The target was dihydrofolate reductase from Bacteroidales, the enzyme that reduces dihydrofolate to tetrahydrofolate. The site was a surface made mostly of loops, bordered by a helix and a strand.

Target sequence: MDLNIIVAAGRNGEIGREGDLIWRISSDLKRFRSLTMGHPIIMGRKTWDSLSKKPLPGRRNIVMSRNAGLDAPGAEVVDSPEAALHLTEGETPFVMGGEQIYRIFLPYATRIYLTEIDASCDDADAWLLFPPDSGQWRPEEVGEIEHTPDGIAYRYVTYEKIQTKC

Starting minibinder, 83 residues: ETLDEMVERLAAGGMKEPDLATAKMLARQGKLYRRLAKESKNPRVRAAARRAAEEIERYLRSGEKSPELYEALEELQDALMAD

The two are predicted to dock like this:
Amino acid sequence: MDLNIIVAAGRNGEIGREGDLIWRISSDLKRFRSLTMGHPIIMGRKTWDSLSKKPLPGRRNIVMSRNAGLDAPGAEVVDSPEAALHLTEGETPFVMGGEQIYRIFLPYATRIYLTEIDASCDDADAWLLFPPDSGQWRPEEVGEIEHTPDGIAYRYVTYEKIQTKC
Amino acid sequence: ETLDEMVERLAAGGMKEPDLATAKMLARQGKLYRRLAKESKNPRVRAAARRAAEEIERYLRSGEKSPELYEALEELQDALMAD
Repeated sequence: MDLNIIVAAGRNGEIGREGDLIWRISSDLKRFRSLTMGHPIIMGRKTWDSLSKKPLPGRRNIVMSRNAGLDAPGAEVVDSPEAALHLTEGETPFVMGGEQIYRIFLPYATRIYLTEIDASCDDADAWLLFPPDSGQWRPEEVGEIEHTPDGIAYRYVTYEKIQTKC
Repeated sequence: ETLDEMVERLAAGGMKEPDLATAKMLARQGKLYRRLAKESKNPRVRAAARRAAEEIERYLRSGEKSPELYEALEELQDALMAD
């Protein structure tokens, strides 16, 4: 079963601040939509709460929470990674964070879509290095360096999981 | 015929998971978009929601996905984010 991680991360692994994106890059937001459209998306409660317009159109919105009674209109709520995988059997879900959700799903992931941002943020409250173990992952695609209007360099890198050696 | 009844017909006609889960999700969103098409104050959102609801209904009646469905959903997301 294929499972994708999609994430934007800063120079030091900064991935979030108060359950939301640190850098809002228009190109990255459009890329997120295009890659995920028609696929299930898995997120934590804090990430769900941070969405201004929810549920995201055209995608099964899946919210992972220990509280099975969580009120998340328009989403399916699950309380374990196994439940999320069962719900998405036969599909290719994208995990969109936050930090704890990335950590939970990384062992199942087969591909990482990384937006590599050459900047740091002292106010970040979520961190994770991608890929988490460089010996398990190889770059599949490396995009050209682009810049925000304010001059922040970024690029898109896709990593794929290295298959078990025979 | 309601969007939910269309999903039930697809299930009775042999649609299996995961397609059935997608159909159920689209029926739920289609109900939201029908309301949004009537009630939003933003003309772009109203038009995009109407088209998305129409493409969802077409999918649920036929069981056949089309590029038009995803194009409509992407335009709706753009309209909502610009709102």

Two of the binder's helices met that surface. Helix 2 ran along the target's Pro55 to Arg60 stretch and reached Glu91, while helix 4 faced Arg33, Met37 and Lys53. Every structure and effect on binding here came from prediction, not from a laboratory measurement.

The first mutant changed the binder's leucine 73 to phenylalanine and methionine 81 to aspartate, both on helix 4. Leu73 had rested on the target's Met37 and Gly58, while Met81 had no steady partner. With both in place, the binder was predicted to outbind the start, and it became the working design. Phe73 also reached the target's Pro57, and Asp81 formed a salt bridge with Arg33, as did the binder's Glu74. Either mutation could have been responsible.

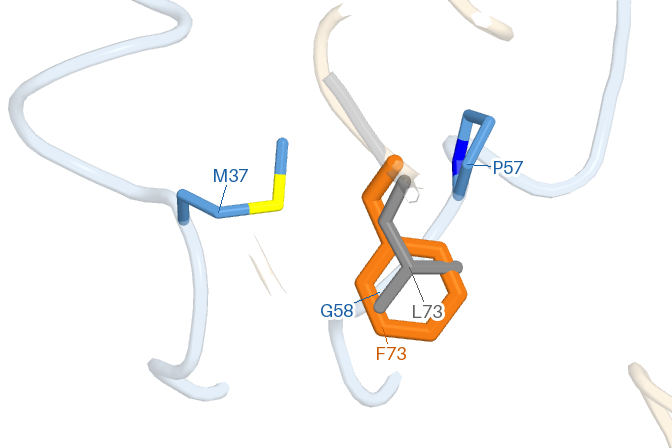
Leucine 73 to phenylalanine beside the target's Met37, Pro57 and Gly58, with the old side chain gray, the new one orange and target residues blue. Each close-up shows one of several predicted models, with close polar atoms joined by dashes; a bond that most other predictions lack is treated as absent in the text.

Next came methionine 25 to phenylalanine and glutamine 77 to aspartate. Met25, on helix 2, had lain against the target's Arg59 and Arg60; Gln77, on helix 4, had touched Arg33 and Pro57 and hydrogen-bonded to Arg59. For this mutant, the modelled interface bound worse. Asp77 made salt bridges with the target's Lys53 and Arg59, and Phe25 kept methionine's partners, but the binder's Gln29 lost Pro57 and its Asp83 lost Lys53. The added charge pairs may not have made up for a poorer fit.

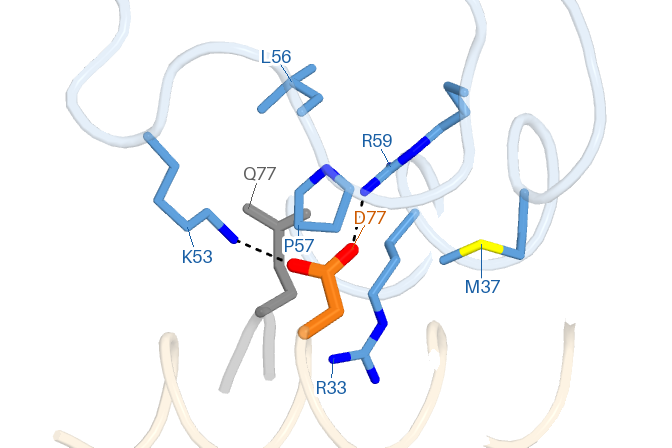
Glutamine 77 to aspartate, with the target's Arg33, Lys53, Pro57 and Arg59.

On helix 2, alanine 21 to tryptophan was paired with glutamine 29 to glycine. Ala21 had sat against the target's Arg60, and Gln29 had touched Pro57 while hydrogen-bonding to the backbone of Leu56 and Gly58. Predicted binding trailed far behind that of the working design. No reliable placement emerged, so crowding by tryptophan and the loss of glutamine's hydrogen bonds remained only plausible causes.

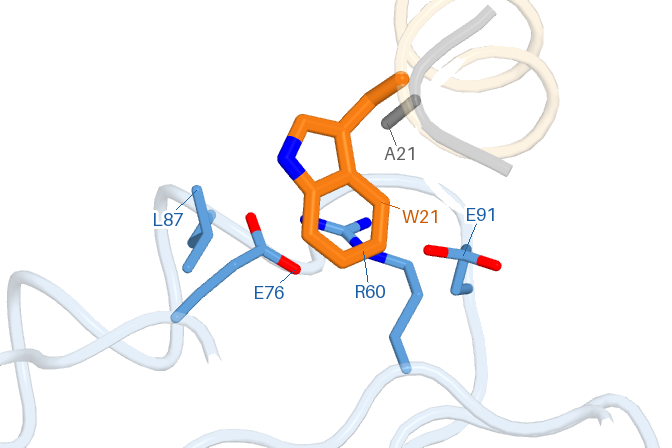
Alanine 21 to tryptophan, laid onto the earlier pose near the target's Arg60, Glu76, Leu87 and Glu91.

Another mutant took proline 18 to glutamate and leucine 80 to aspartate. Pro18, on helix 2, had contacted the target's Gly90 and Glu91, and Leu80, on helix 4, its Lys53. With these in place, computed binding fell sharply, and the binder's position became uncertain. Glutamate may have been repelled by Glu91, or aspartate may have been a poor substitute for leucine's nonpolar packing.

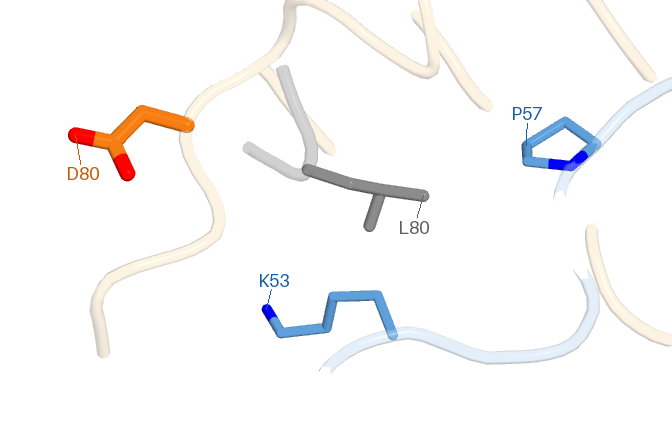
Leucine 80 to aspartate, laid onto the earlier pose beside the target's Lys53 and Pro57.

Then alanine 21 went to leucine and phenylalanine 73 to valine. Ala21 had touched the target's Arg60, and Phe73 had covered Met37, Pro57 and Gly58. In the prediction, this binder appeared to underperform the working design badly, with no dependable docking. Leucine could have been too large for its space, or the short, branched valine ill suited to its helix.

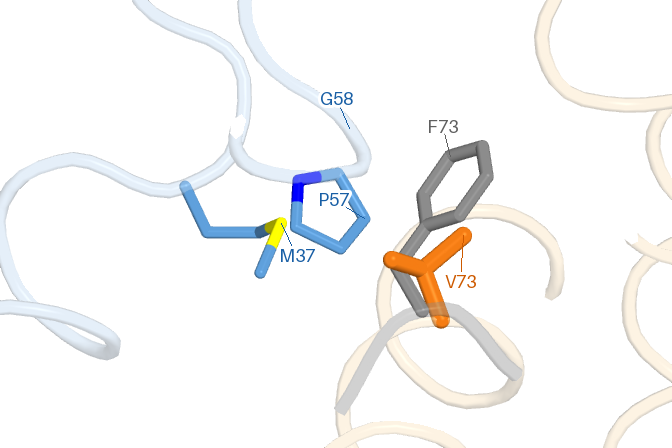
Phenylalanine 73 to valine, with the target's Met37, Pro57 and Gly58.

Proline 18 to arginine came with glutamine 29 to serine. The proline had met the target's Gly90 and Glu91, and the glutamine had bonded to the backbone around Pro57. The interface was predicted to bind far worse, and its geometry was unresolved. Serine was probably too short to make glutamine's bonds, although the arginine could also have contributed.

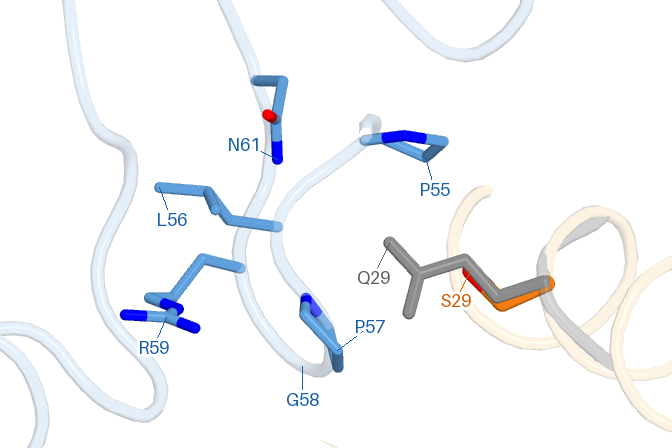
Glutamine 29 to serine, laid onto the earlier pose by the target's Leu56, Pro57 and Gly58.

Threonine 22 to phenylalanine altered a helix 2 residue that had only grazed the target's Arg60 and Glu91. Predicted binding surpassed that of the working design, and the mutation was carried forward. The ring settled on the target's Gly38, although the binder's Tyr70 lost Met37 and Asp81 lost its salt bridge. Glycine leaves its backbone exposed, which likely gave the flat ring a surface to cover.

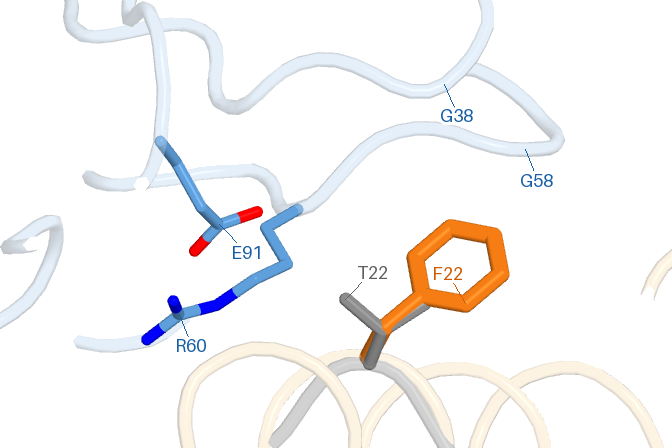
Threonine 22 to phenylalanine, with the target's Gly38, Gly58, Arg60 and Glu91.

The following mutant changed glutamate 8 to glutamine and methionine 25 to lysine. Glu8, on helix 1, had made no lasting target contact, whereas Met25 had leaned on Arg59 and Arg60. With both in place, expected binding dropped steeply, leaving no trustworthy complex. A positive charge beside two target arginines seemed the likelier cause, though it was not tried alone.

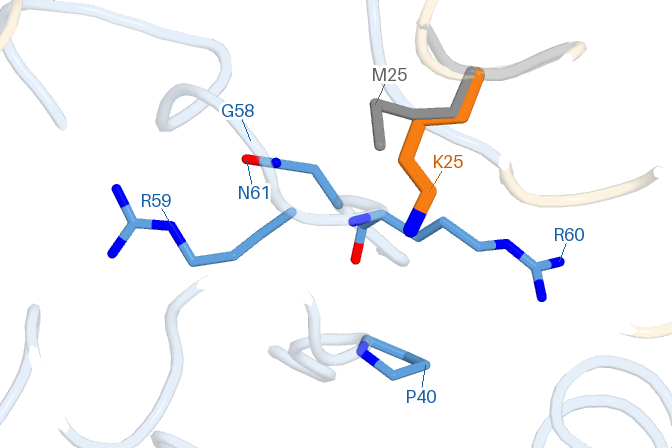
Methionine 25 to lysine, laid onto the earlier pose near the target's Gly58, Arg59 and Arg60.

Proline 18 to tyrosine was combined with glutamine 29 to leucine. Pro18 had adjoined the target's Gly90 and Glu91, and Gln29 by now bonded to the backbone of Leu56, Gly58 and Arg59. This binder was predicted to fall far short of the working design and could not be placed with confidence. Leucine's side chain cannot form hydrogen bonds, a possible explanation, but its effect could not be separated from tyrosine's.

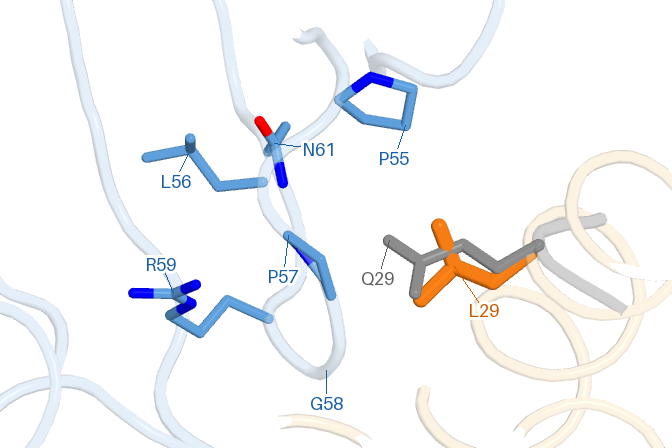
Glutamine 29 to leucine, laid onto the earlier pose along the target's Pro55 to Arg59.

Phenylalanine 73 to leucine restored the starting residue where the ring had touched the target's Met37, Pro57 and Gly58. The modelled interface bound better, making this the working design. Leu73 kept Met37 and Gly58 but gave up Pro57, and the binder's Met25 regained Gly58. Leucine perhaps let its neighbours sit more comfortably against the loop.

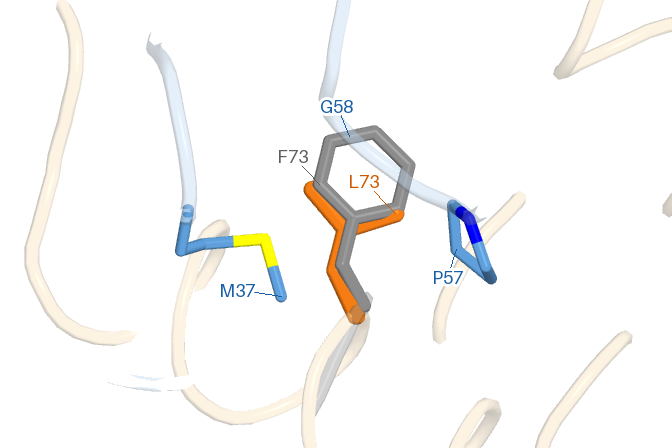
Phenylalanine 73 to leucine, with the target's Met37, Pro57 and Gly58.

Glutamine 77 to arginine replaced the residue that touched the target's Arg33 and Pro57 and hydrogen-bonded to Arg59. Computed binding lagged far behind that of the working design. The binder adopted a different pose, with Arg77 forming a salt bridge to the target's Asp133. The original, positively charged patch probably disfavored another arginine.

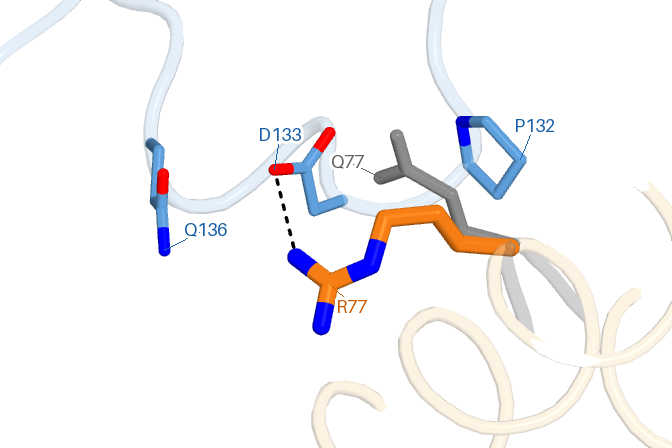
Glutamine 77 to arginine, with the old binder laid onto the new pose near the target's Pro132, Asp133 and Gln136.

Methionine 25 to phenylalanine was then tried alone, where methionine had spanned the target's Gly58, Arg59 and Arg60. With it in place, predicted binding fell a long way. The ring touched the same three residues, but the binder's Ala21 lost Arg60. A rigid ring may have propped the helix away where flexible methionine had lain flat.

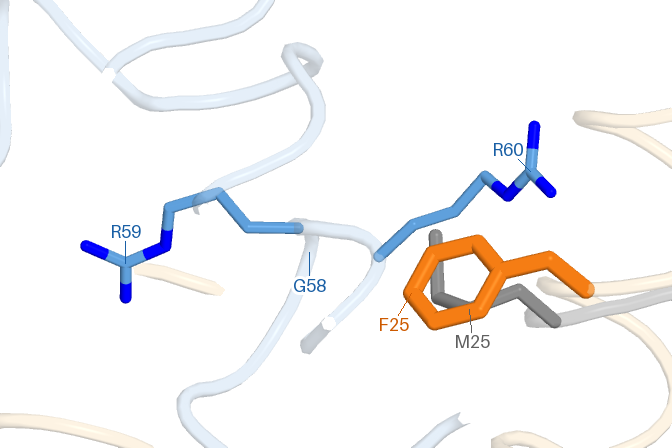
Methionine 25 to phenylalanine, with the target's Gly58, Arg59 and Arg60.

Glutamine 77 to tryptophan returned to the position facing the target's Arg33, Pro57 and Arg59. The binder was expected to underperform the working design by a wide margin. Tryptophan additionally reached the target's Phe32 and Leu56, but the hydrogen bond to Arg59 disappeared, and the binder's Glu74 no longer packed against Arg33. Broader contact apparently could not replace a well-fitted polar group.

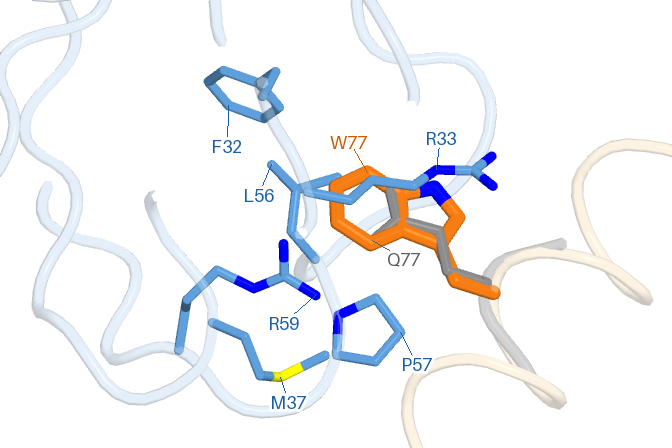
Glutamine 77 to tryptophan, with the target's Phe32, Arg33, Leu56, Pro57 and Arg59.

Glutamine 77 to proline changed that same hydrogen-bonding partner of the target's Arg59. The computed interface bound much worse. Proline still touched Arg33 and Pro57 but lacked the hydrogen bond, and it may also have strained helix 4.

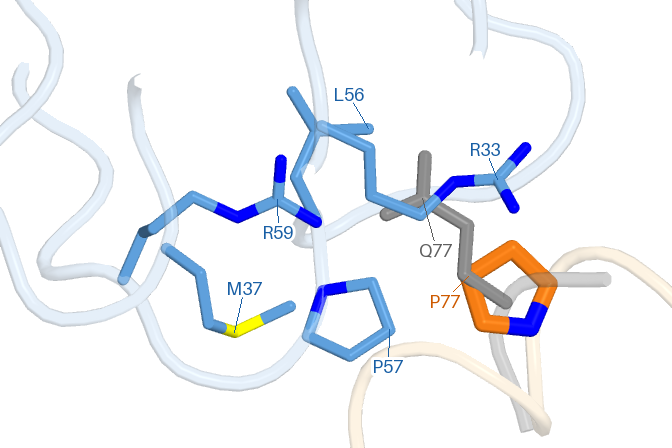
Glutamine 77 to proline, with the target's Arg33, Pro57 and Arg59.

Proline 18 to lysine came with phenylalanine 22 to serine. These residues had rested on the target's Glu91 and Gly38, respectively. Predicted binding was far below that of the working design, with no convincing arrangement of the two proteins. Removing the ring plausibly undid its benefit, while lysine's share was unknown.

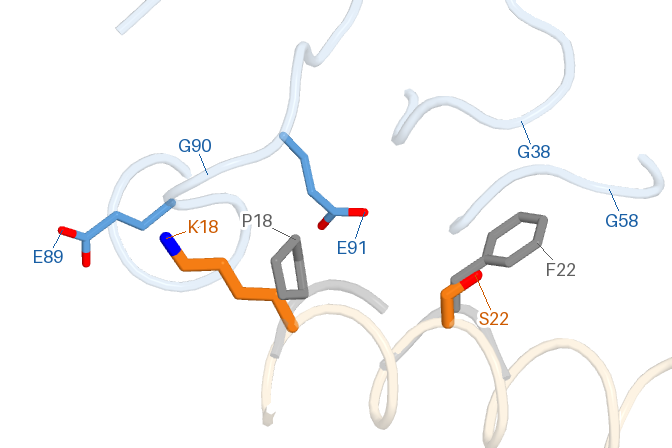
Proline 18 to lysine and phenylalanine 22 to serine, with the target's Gly38, Gly90 and Glu91.

Methionine 25 to tyrosine revisited the contact with the target's Gly58, Arg59 and Arg60. With tyrosine in place, modelled binding plunged, and no secure pose was found. As with phenylalanine, the ring probably fitted poorly, and its hydroxyl may have been costly to bury.

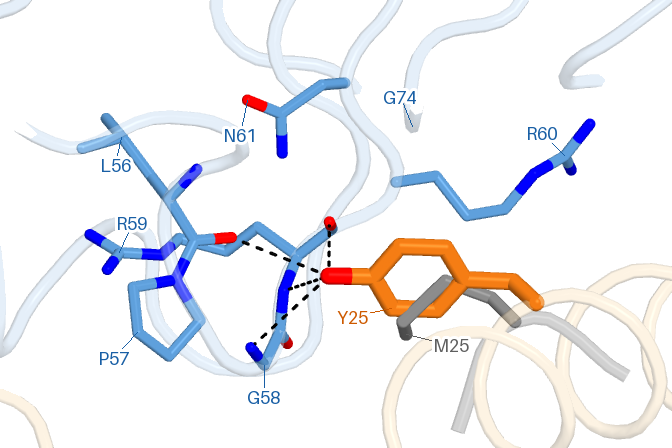
Methionine 25 to tyrosine, with the target's Gly58, Arg59, Arg60 and Asn61.

Leucine 26 to asparagine changed a helix 2 residue that had just brushed the target's Gly58. The binder was predicted to underperform the working design. Asn26 made no steady target contact, while the binder's Gln29 gained a bond to Arg59's backbone. The contacts did not explain the decline; asparagine's low helix preference might have.

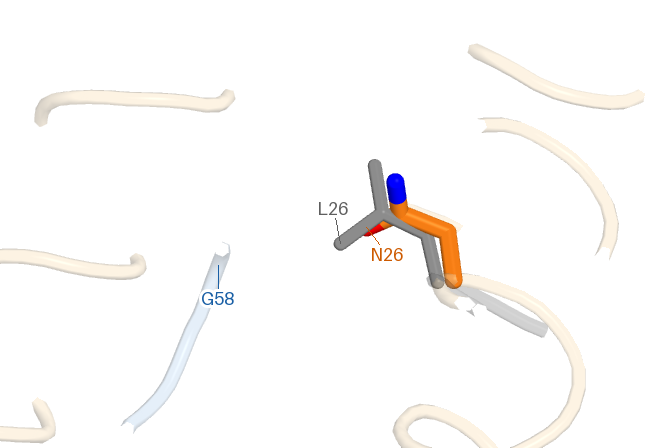
Leucine 26 to asparagine, with the target's Gly58.

The best design overall was the one that restored Leu73. It differed from the start by threonine 22 to phenylalanine and methionine 81 to aspartate, and was predicted to bind far better, with a confidently modelled interface. Only Phe22 had been introduced alone; Asp81 ended with no steady target contact.

Final sequence: ETLDEMVERLAAGGMKEPDLAFAKMLARQGKLYRRLAKESKNPRVRAAARRAAEEIERYLRSGEKSPELYEALEELQDALDAD

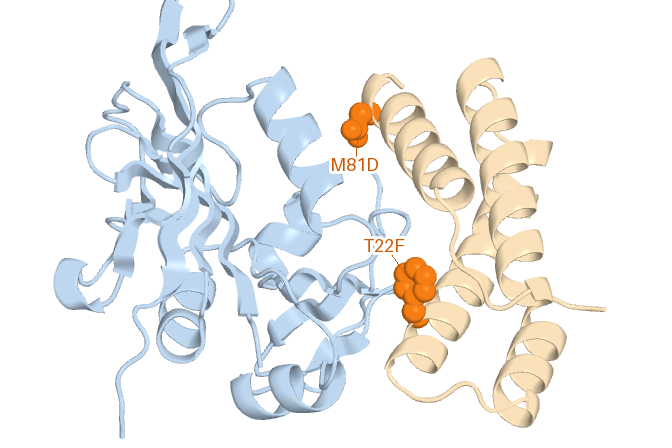
The whole final complex, with the target pale blue, the binder pale orange, and the binder's Phe22 and Asp81 as orange spheres.

So what did this target want? On the binder's helix 2, the predictions favored an aromatic ring at 22 over the target's Gly38, flexible methionine at 25 along Gly58 to Arg60, and leucine over asparagine at 26. They also favored keeping Pro18, small Ala21 and backbone-bonding Gln29, though these were only ever changed in pairs.

On helix 4, they favored leucine at 73 against the target's Met37 and glutamine at 77 bonding to Arg59. The binder's acidic Glu74 and Asp78, never varied, paired with Arg33, and its Leu80 lay against Lys53. The predictions argued against rings at 25, bulk or proline at 77, and positive charges beside the target's arginines. At this site, a side chain's fit appeared to matter more than how many residues it touched.